A binder for this site on the DUF3261 domain-containing protein of a Pseudobdellovibrionaceae bacterium had to meet two kinds of chemistry at once. Strands presented arginines, whose charged tips sit on long aliphatic stems, alongside small polar side chains, while a neighboring stretch exposed leucine, alanine and isoleucine. The problem was to satisfy the charges and cover the nonpolar surface with one helical minibinder of 71 residues.

The target sequence: MSYKKYSLWNAVFIALFSVVGCQTAPKAVDSSANELQWESRLRIKDLEKNKTQSVSADVVARKAAGEVRIEMSALAIPLASYVMARDGFSCALYRQKVFYEGPLKDDALQPLIRIPLSPVVFRQILFDQPITGGDWICKQGGEGLVESCTSRRRQMQVNWERQPQNRTVRVTHPGFEIHWVFNHPSTEVQFKENTFKLEAPRGFKVIRL

The starting binder: MEDEEEMSEELMKEFAEFLREYEEFREEFPGDDEELREEFKEYLEEFMEEAKELGNDELLRRIEEIRKELQ

Backbone model:
């Protein structure tokens, strides 16, 4: 009597746990969404100077137009505003009081981050896509999500780690490391007419590249 | 220019956001606590200097308490 009772309870209990599905798969950025917003946090380590900086990056994007706006701060202290669009980039560095603008070439991100990431590669990371072009080779893991990418010419490796509510992208290079955590993606965004425009603040030195 | 009190109120608001961001970084980068703490101490010194310029004694006291906790 009691022996069979325990056996039945164990079987039902195991099945209920299995049905509940304690496994939560990581999710890619919605590929059908055109207008997106992320909150992200980065730790950037300069390996030559052995110095690390913590940066928050709030990003909005219009994917089809190739438009991205980035607002960077260090522990809530504003550092930079950056816009990339079809006609080029603009970057305001608030502590230096310098405003950069120029064409969207491979080095267009260097005013914002002193790292050899092209705008194309940056957007591919942002949109959770495999890195393409040049000598980039990527591996895709479960459900077709990008797992790692390597470029020998650029001496870079990019690795993805996925959690239920965020994704972490690690960029490694002999001179630097980036640990980039993307949280709280949203497709409920409202863009103003000037969201993807940036003008030099008063008193800034303007540098055209 | 008119607004030492307004500047002091804004500094207190910025400090509160700074503390919240520090905790967010600790949660998201749990393996980096020592490096993050050293970085945080550097920014605390910047807040302390600004609070001194504005004569914000309440903020100075708060920062000193936090510095002691980070020892």
């Amino acid at each position: 009597m009691s022996y069979k009772k325990y056996s039945l309870w164990n079987a039902v209990f195991i099945a209920l746990f299995s049905v509940v599905g304690c496994q939560t798969a990581p999710k890619a950025v919605d590929s059908s969404a055109n207008e997106l917003q992320w909150e992200s946090r980065l730790r950037i380590k300069d390996l030559e100077k052995n110095k690390t900086q913590s940066v928050s990056a709030d990003v909005v994007a219009r994917k089809a137009a190739g438009e991205v706006r980035i607002e960077m701060s260090a522990l809530a202290i504003p550092l930079a505003s950056y816009v990339m669009a079809r006609d080029g980039f603009s970057c305001a560095l608030y502590r230096q009081k310098v405003f950069y603008e120029g064409p969207l070439k491979d080095d267009a991100l260097q005013p914002l981050i002193r790292i050899p990431l092209s705008p194309v590669v940056f957007r591919q990371i942002l949109f959770d896509q495999p890195i393409t072009g040049g000598d980039w080779i990527c591996k895709q893991g479960g459900e077709g999500l990008v797992e790692s990418c390597t470029s020998r010419r650029r001496q870079m490796q990019v690795n993805w780690e996925r959690q239920p509510q965020n994704r972490t992208v690690r960029v490694t290079h002999p001179g630097f490391e980036i640990h980039w955590v993307f949280n709280h993606p949203s497709t409920e965004v409202q863009f103003k007419e000037n969201t993807f425009k940036l003008e030099a603040p008063r008193g800034f030195k303007v540098i055209r590249l | 220019m008119e607004d030492e009190e307004e500047m002091s109120e804004e500094l207190m608001k910025e400090f509160a956001e700074f503390l919240r961001e520090y905790e967010e970084f600790r949660e998201e980068f749990p393996g980096d606590d020592e490096e993050l703490r050293e970085e945080f101490k550097e920014y605390l010194e910047e807040f302390m200097e600004e609070a001194k310029e504005l004569g914000n004694d309440e903020l100075l006291r708060r920062i000193e308490e936090i510095r002691k906790e980070l020892q």

All structures here were predicted, and every verdict on binding was computed from their interfaces rather than measured.

At the start, the binder's first helix and the following loop lay across target R41, R43 and L75, while its second helix ran from target R43 toward I77 and R95. Each variant was built on the best design so far, the incumbent, and compared with it.

## Variant 1: E35T

Binder E35, in the second helix, formed salt bridges with target R43 and K45. With threonine in its place, predicted binding was essentially unchanged. T35 hydrogen-bonded to R43, and binder F47 gained contact with target I77. These contacts may have offset the lost ion pairs. The starting design remained the incumbent.

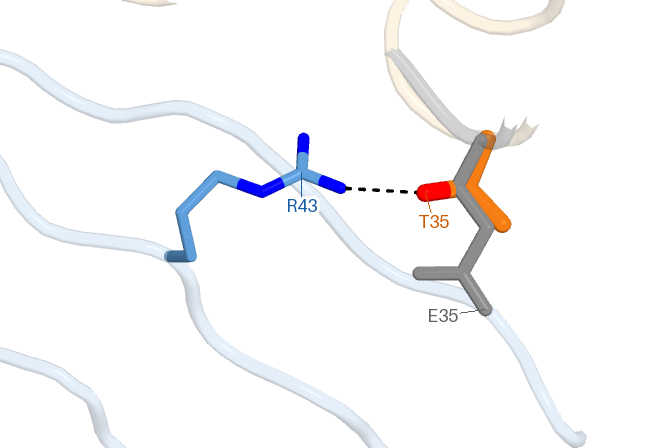
E35T beside target R43, with the old side chain in gray, the new one in orange and target residues in blue. The close-ups each come from a single predicted structure, whose polar contacts are dashed; the text goes by what most predictions agree on, which may be fewer bonds.

## Variant 2: E21Q

In the first helix, E21 paired with target R41, hydrogen-bonded to S56 and lay against L75 and A76. Its replacement by glutamine was disfavored by the calculation and was not kept. Q21 preserved everything but the salt bridge, and binder E24 picked up one with R41. Because glutamine resembles glutamate in size, the result suggested that the charge at position 21 mattered in this pose.

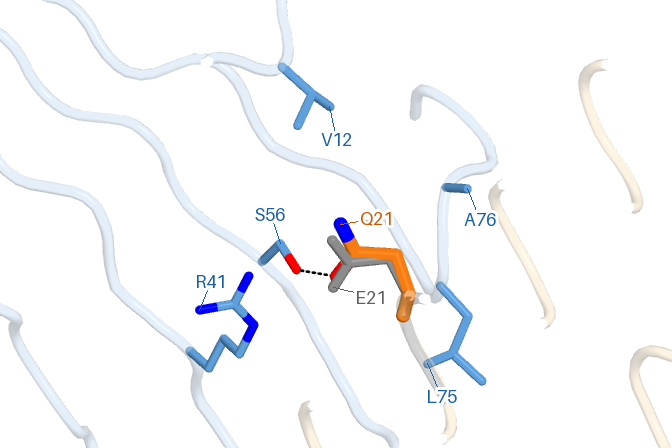
E21Q with target R41, S56, L75 and A76.

## Variant 3: E21D

The same glutamate, which reached from target R41 to A76, was shortened to aspartate. A large predicted loss followed, and the change was discarded. The binder could not be placed reliably, so no new contacts could be read. Perhaps the shorter acid could not reach its partners with the surrounding side chains as they stood.

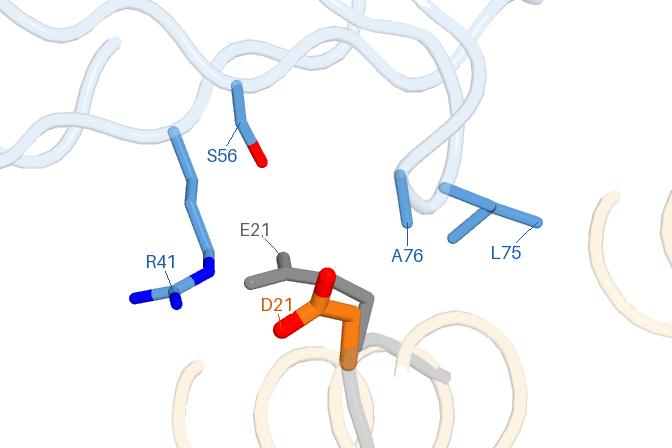
E21D laid onto the earlier pose, near target R41, S56, L75 and A76.

## Variant 4: E14M, F18G, E21D and E46W

Along the first helix, E14 had no consistent partner, F18 rested on target L75, and E21 touched R41, S56, L75 and A76. In the second helix, E46 paired with target R95. The combined changes came out ahead in the prediction, and this variant became the incumbent.

The binder settled into a shifted pose. M14 met target A76, G18 only grazed L75 and A76, and W46 lay against I77. D21 retained the interactions with R41, S56 and L75. Binder F40 and F47 joined in at target L75 and I77, respectively, while F25 left L75 and E35 lost target K45.

Removing the ring at position 18 may have let the helices reseat, accommodating the aspartate and bringing other nonpolar groups to the target. No single change could be credited from this comparison, but the cost of E21D evidently depended on its surroundings.

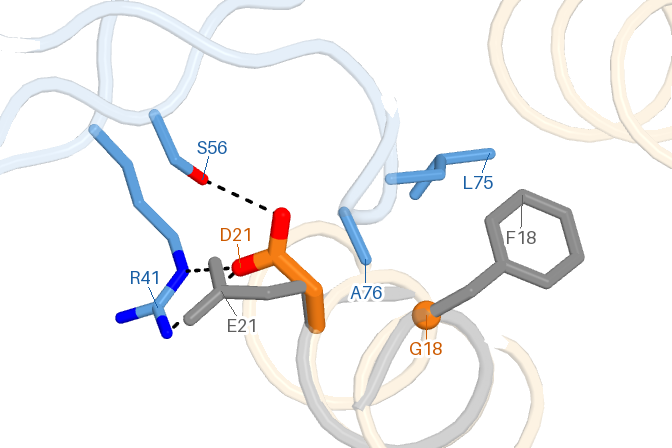
E21D and F18G with target R41, S56, L75 and A76.

## Variant 5: F29W

F29, in the loop between the helices, nestled among target R41, L42, R43, H179 and V181. The tryptophan version was predicted to bind more weakly and was set aside. W29 touched the same residues, but binder D21 lost its salt bridge to R41. The larger ring found no additional partner and may have disturbed the fit around that arginine.

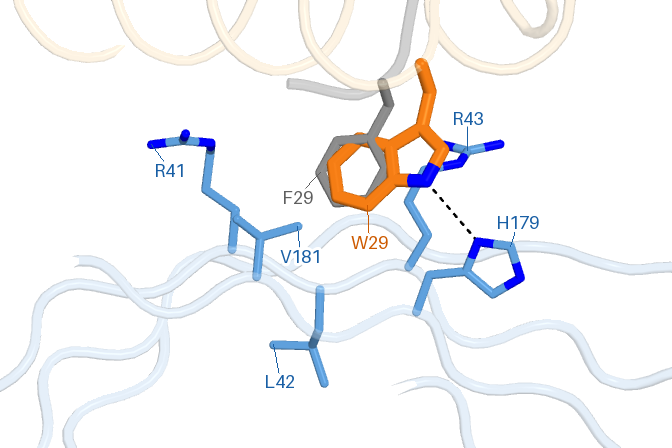
F29W among target R41, L42, R43, H179 and V181.

## Variant 6: F25T

F25 projected from the first helix onto target R41, R43, S54 and V55. Substituting threonine was expected to reduce affinity sharply, so phenylalanine stayed. T25 offered only a hydrogen bond to R41. Binder E28 lost its salt bridge to that arginine, although D21 gained a hydrogen bond to the target backbone at L75. An aromatic ring can cover arginine stems and strand surface together, and a small polar group probably left much of that area bare.

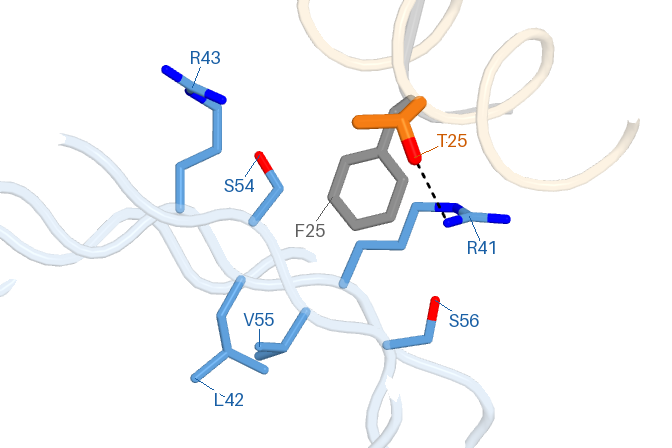
F25T with target R41, R43, S54 and V55.

## Variant 7: D32G

The loop residue D32 lay against target R43 and formed a salt bridge with it. Glycine here came out behind in the prediction and was dropped. G32 hydrogen-bonded to R43 through its backbone, but binder L36 lost touch with the arginine. New contacts from binder F25 to target L75 and from E35 to target T52 did not compensate. The missing charge and a more flexible loop were both plausible causes.

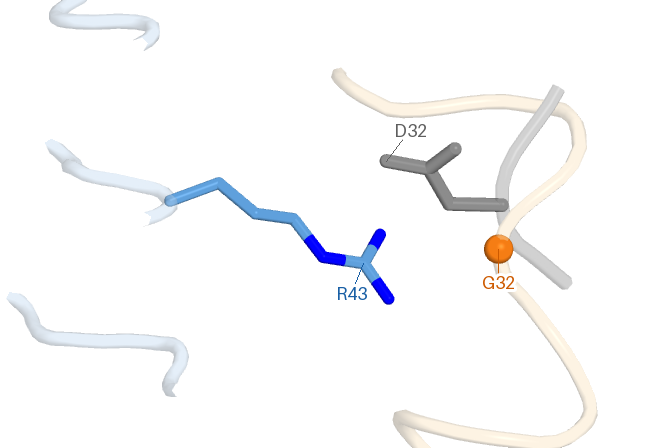
D32G beside target R43.

## Variant 8: Y43A

Binder Y43, in the second helix, covered target A74, L75 and I77. Trimming it to alanine was favored by the calculation, giving a new incumbent. The pose moved again, with A43 touching only L75 and binder E28 leaning against target R41. Binder M14 left target A76, F29 left R41, and D21 gave up its salt bridge. These contacts did not readily explain the gain, though the bulky tyrosine may have held the helix in a less favorable position.

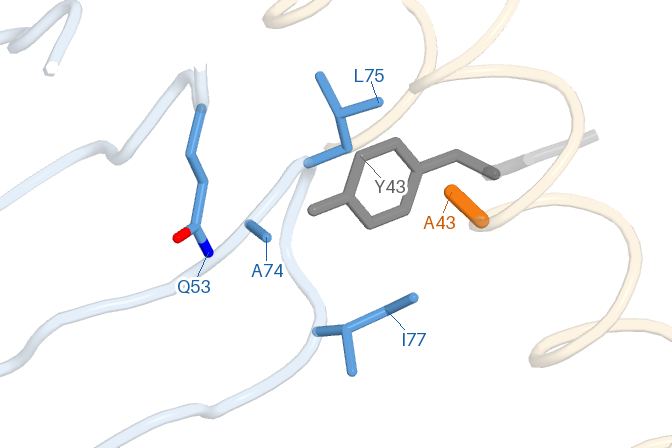
Binder Y43A facing target A74, L75 and I77.

## Variant 9: E17K

E17, in the first helix, rested against target A76. Reversing its charge with lysine was expected to enhance affinity, and the change was carried forward. K17 still touched A76, while binder D21 lost its hydrogen bond to target S56. No new salt bridge accounted for the result. One possibility was a better local charge balance on this very acidic binder.

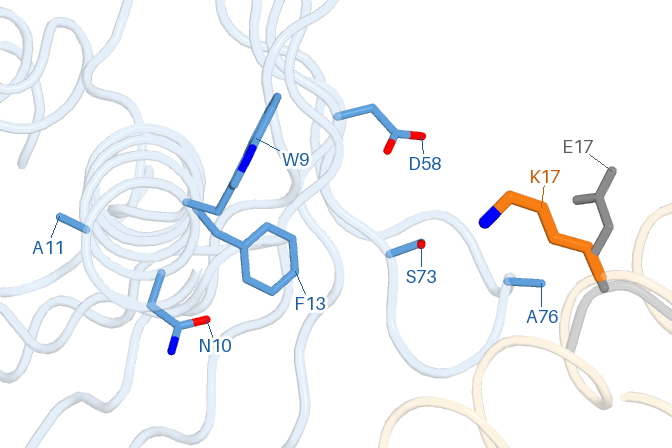
E17K with target D58, S73 and A76.

## Variant 10: P30F

P30 sat in the binder's loop without lasting contact with the target. With phenylalanine there, the variant fell far behind in the prediction and was rejected. No dependable arrangement of the complex emerged. Proline restricts the backbone, so it may have served indirectly by shaping the loop that presented F29 and D32.

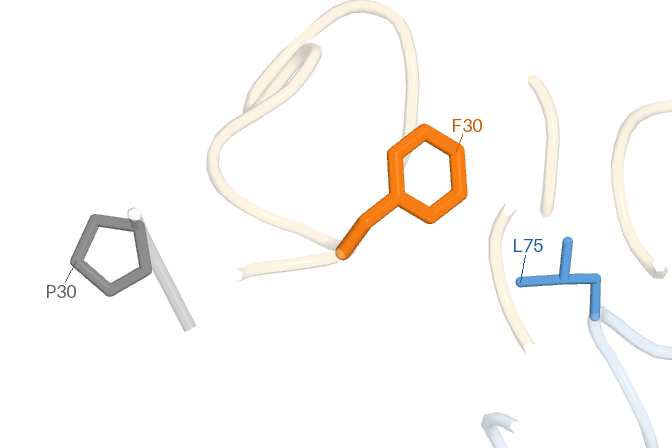
P30F laid onto the earlier pose, with target L75 drawn.

## Variant 11: D21Q, F25L, F29Y and A43I

In the incumbent, binder D21 and A43 both touched target L75. F25 spanned R41, R43, S54, V55 and L75, and F29 met R43, H179 and V181. Together the substitutions brought a large predicted loss, and none was retained.

Q21 kept L75 and added a hydrogen bond to the backbone of A76, while I43 reached A74, L75 and I77. L25 touched only S54, and Y29 hydrogen-bonded to H179 but lost V181. Binder M14 left target P78, and E24 and E28 each gave up an interaction with R41. Reduced coverage at position 25 and renewed bulk at 43 fitted earlier results, but their effects could not be separated.

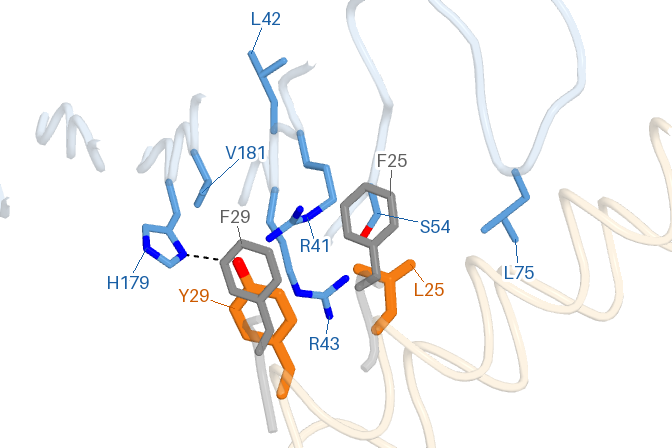
F25L and F29Y with target R41, R43, S54, L75, H179 and V181.

## Variant 12: L36S

L36, in the second helix, lay against target R43. The serine variant was predicted to bind more weakly, leaving the incumbent in place. S36 hydrogen-bonded to R43, but the pose shifted, and both the F25 contact and the E35 salt bridge to that arginine disappeared. Leucine probably supported the arginine's stem, positioning it for these other binder residues.

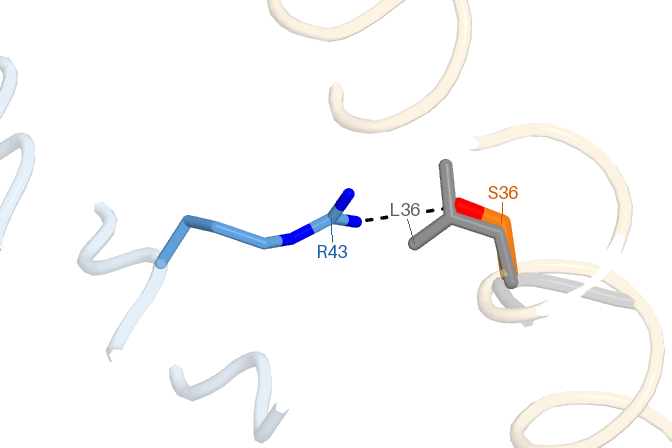
L36S beside target R43.

## Variant 13: G18K, F25L, E28L and E35L

Binder G18 lightly brushed target L75 and A76, and F25 covered the surface from the arginines to L75. E28 paired with R41 and touched V181, while E35 paired with R43. This set of changes was strongly disfavored by the calculation and went no further. The complex had no trustworthy predicted geometry. Crowding at position 18, loss of the ring and removal of the acids could each have contributed.

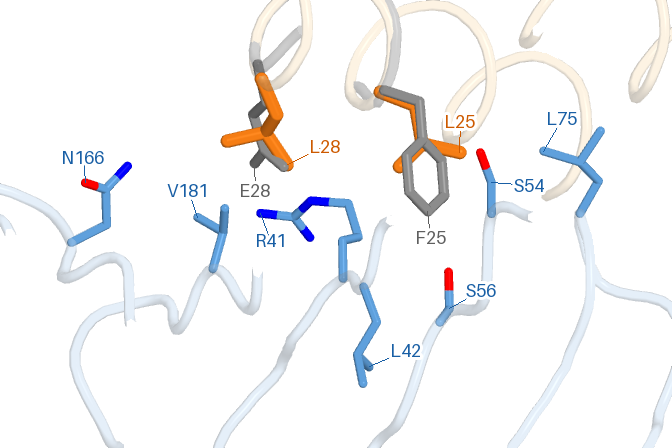
F25L and E28L laid onto the earlier pose, with target R41, S54, L75 and V181.

## Variant 14: F25Y

A hydroxyl was added to the F25 ring, which contacted target R41, R43, S54, V55 and L75. The result was a predicted loss, and the incumbent stood. Y25 hydrogen-bonded to the side chain and backbone of S56 but no longer touched R43 or V55, and binder E39 lost its close fit against S54. Satisfying the hydroxyl apparently drew the ring out of place. Tyrosine cost less than threonine had earlier, consistent with a preference for an aromatic group.

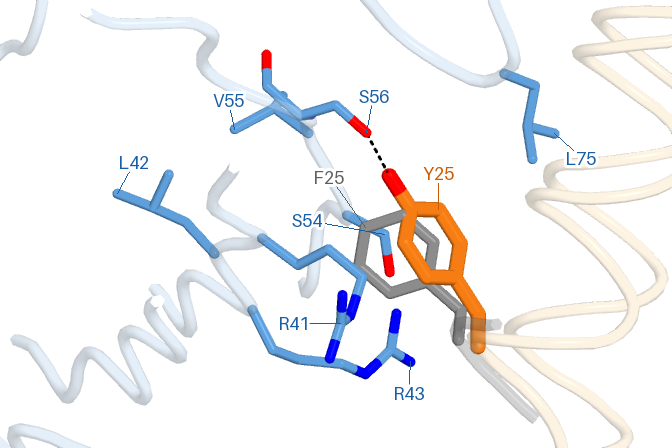
F25Y with target R41, R43, S54, V55, S56 and L75.

## Variant 15: W46E

Binder W46, which rested on target I77, was returned to the original glutamate. The reversion was expected to reduce affinity, so tryptophan was kept. E46 still touched I77 and restored the salt bridge to target R95, and binder D21 regained its hydrogen bond to S56. Covering the isoleucine with a broad ring seemed worth more than these polar interactions, which compete with water. This comparison supported a contribution from W46 itself.

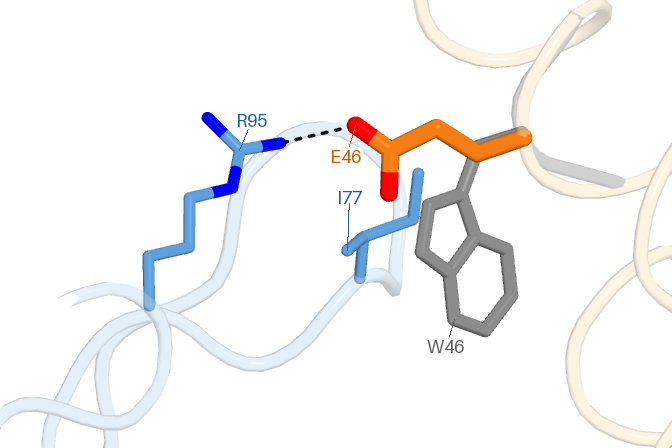
W46E with target I77 and R95.

## Variant 16: L36D

Binder L36, alongside target R43, was replaced by aspartate. This variant was predicted to bind far more weakly and was abandoned. D36 formed a salt bridge with R43, and the backbone of binder F29 gained a hydrogen bond to it. However, E35 and E39 lost their salt bridges to R43, and F25 lost contact with it. As with serine, nonpolar support was gone, and the extra acid probably competed with its neighbors for the same charge.

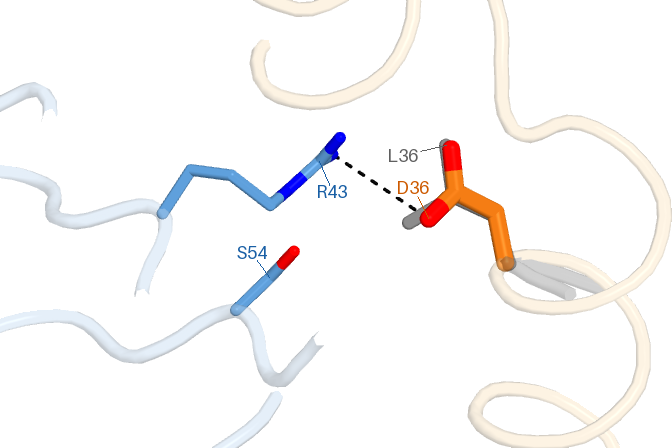
L36D with target R43 and S54.

## Variant 17: E28D

In the first helix, E28 formed a salt bridge with target R41 and lay against both R41 and V181. Shortening it to aspartate came out level in the prediction, and the incumbent was retained. D28 kept the salt bridge and the V181 contact, suggesting that either acid had enough reach here.

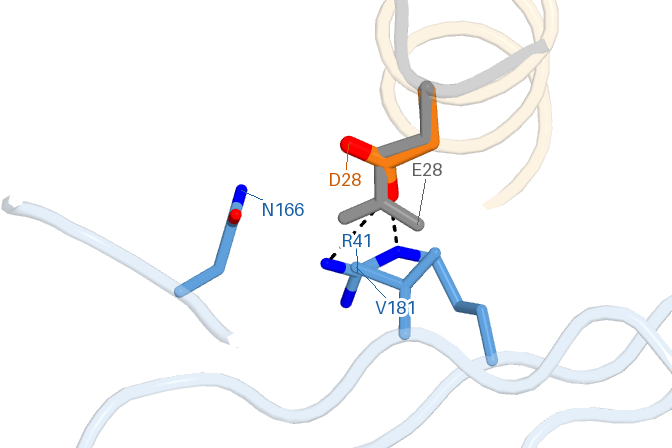
E28D with target R41, N166 and V181.

## The resulting design

The best design was variant 9, carrying E14M, E17K, F18G, E21D, Y43A and E46W. It was predicted to bind far more tightly than the starting binder, with a confidently modelled interface.

Its sequence: MEDEEEMSEELMKMFAKGLRDYEEFREEFPGDDEELREEFKEALEWFMEEAKELGNDELLRRIEEIRKELQ

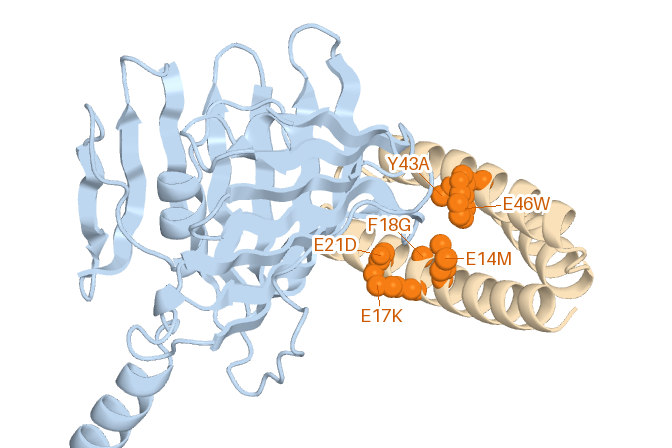
The final complex, with the target in pale blue, the binder in pale orange and side chains that differ from the start as orange spheres.

## What the target asked of a binder

Around target R41 and R43, the predictions favored nonpolar side chains bordered by acids. Phenylalanine was preferred at binder positions 25 and 29, and leucine at 36. Binder E24 and E28 paired with R41, while D32, E35 and E39 paired with R43, and E39 also hydrogen-bonded to target S54. Aspartate at 28 and threonine at 35 were tolerated, whereas D32 and the loop proline P30 were best preserved.

Around target L75 through P78, the calculations favored alanine at binder position 43, tryptophan at 46 and lysine at 17, with M14, F40 and F47 supplying further nonpolar contact. G18 and D21 were favored only as part of a combination.

The predictions argued against shrinking or hydroxylating the ring at 25, enlarging the one at 29, putting a polar residue at 36, or keeping tyrosine at 43. A new hydrogen bond or salt bridge repeatedly failed to repay the loss of well-placed nonpolar contact.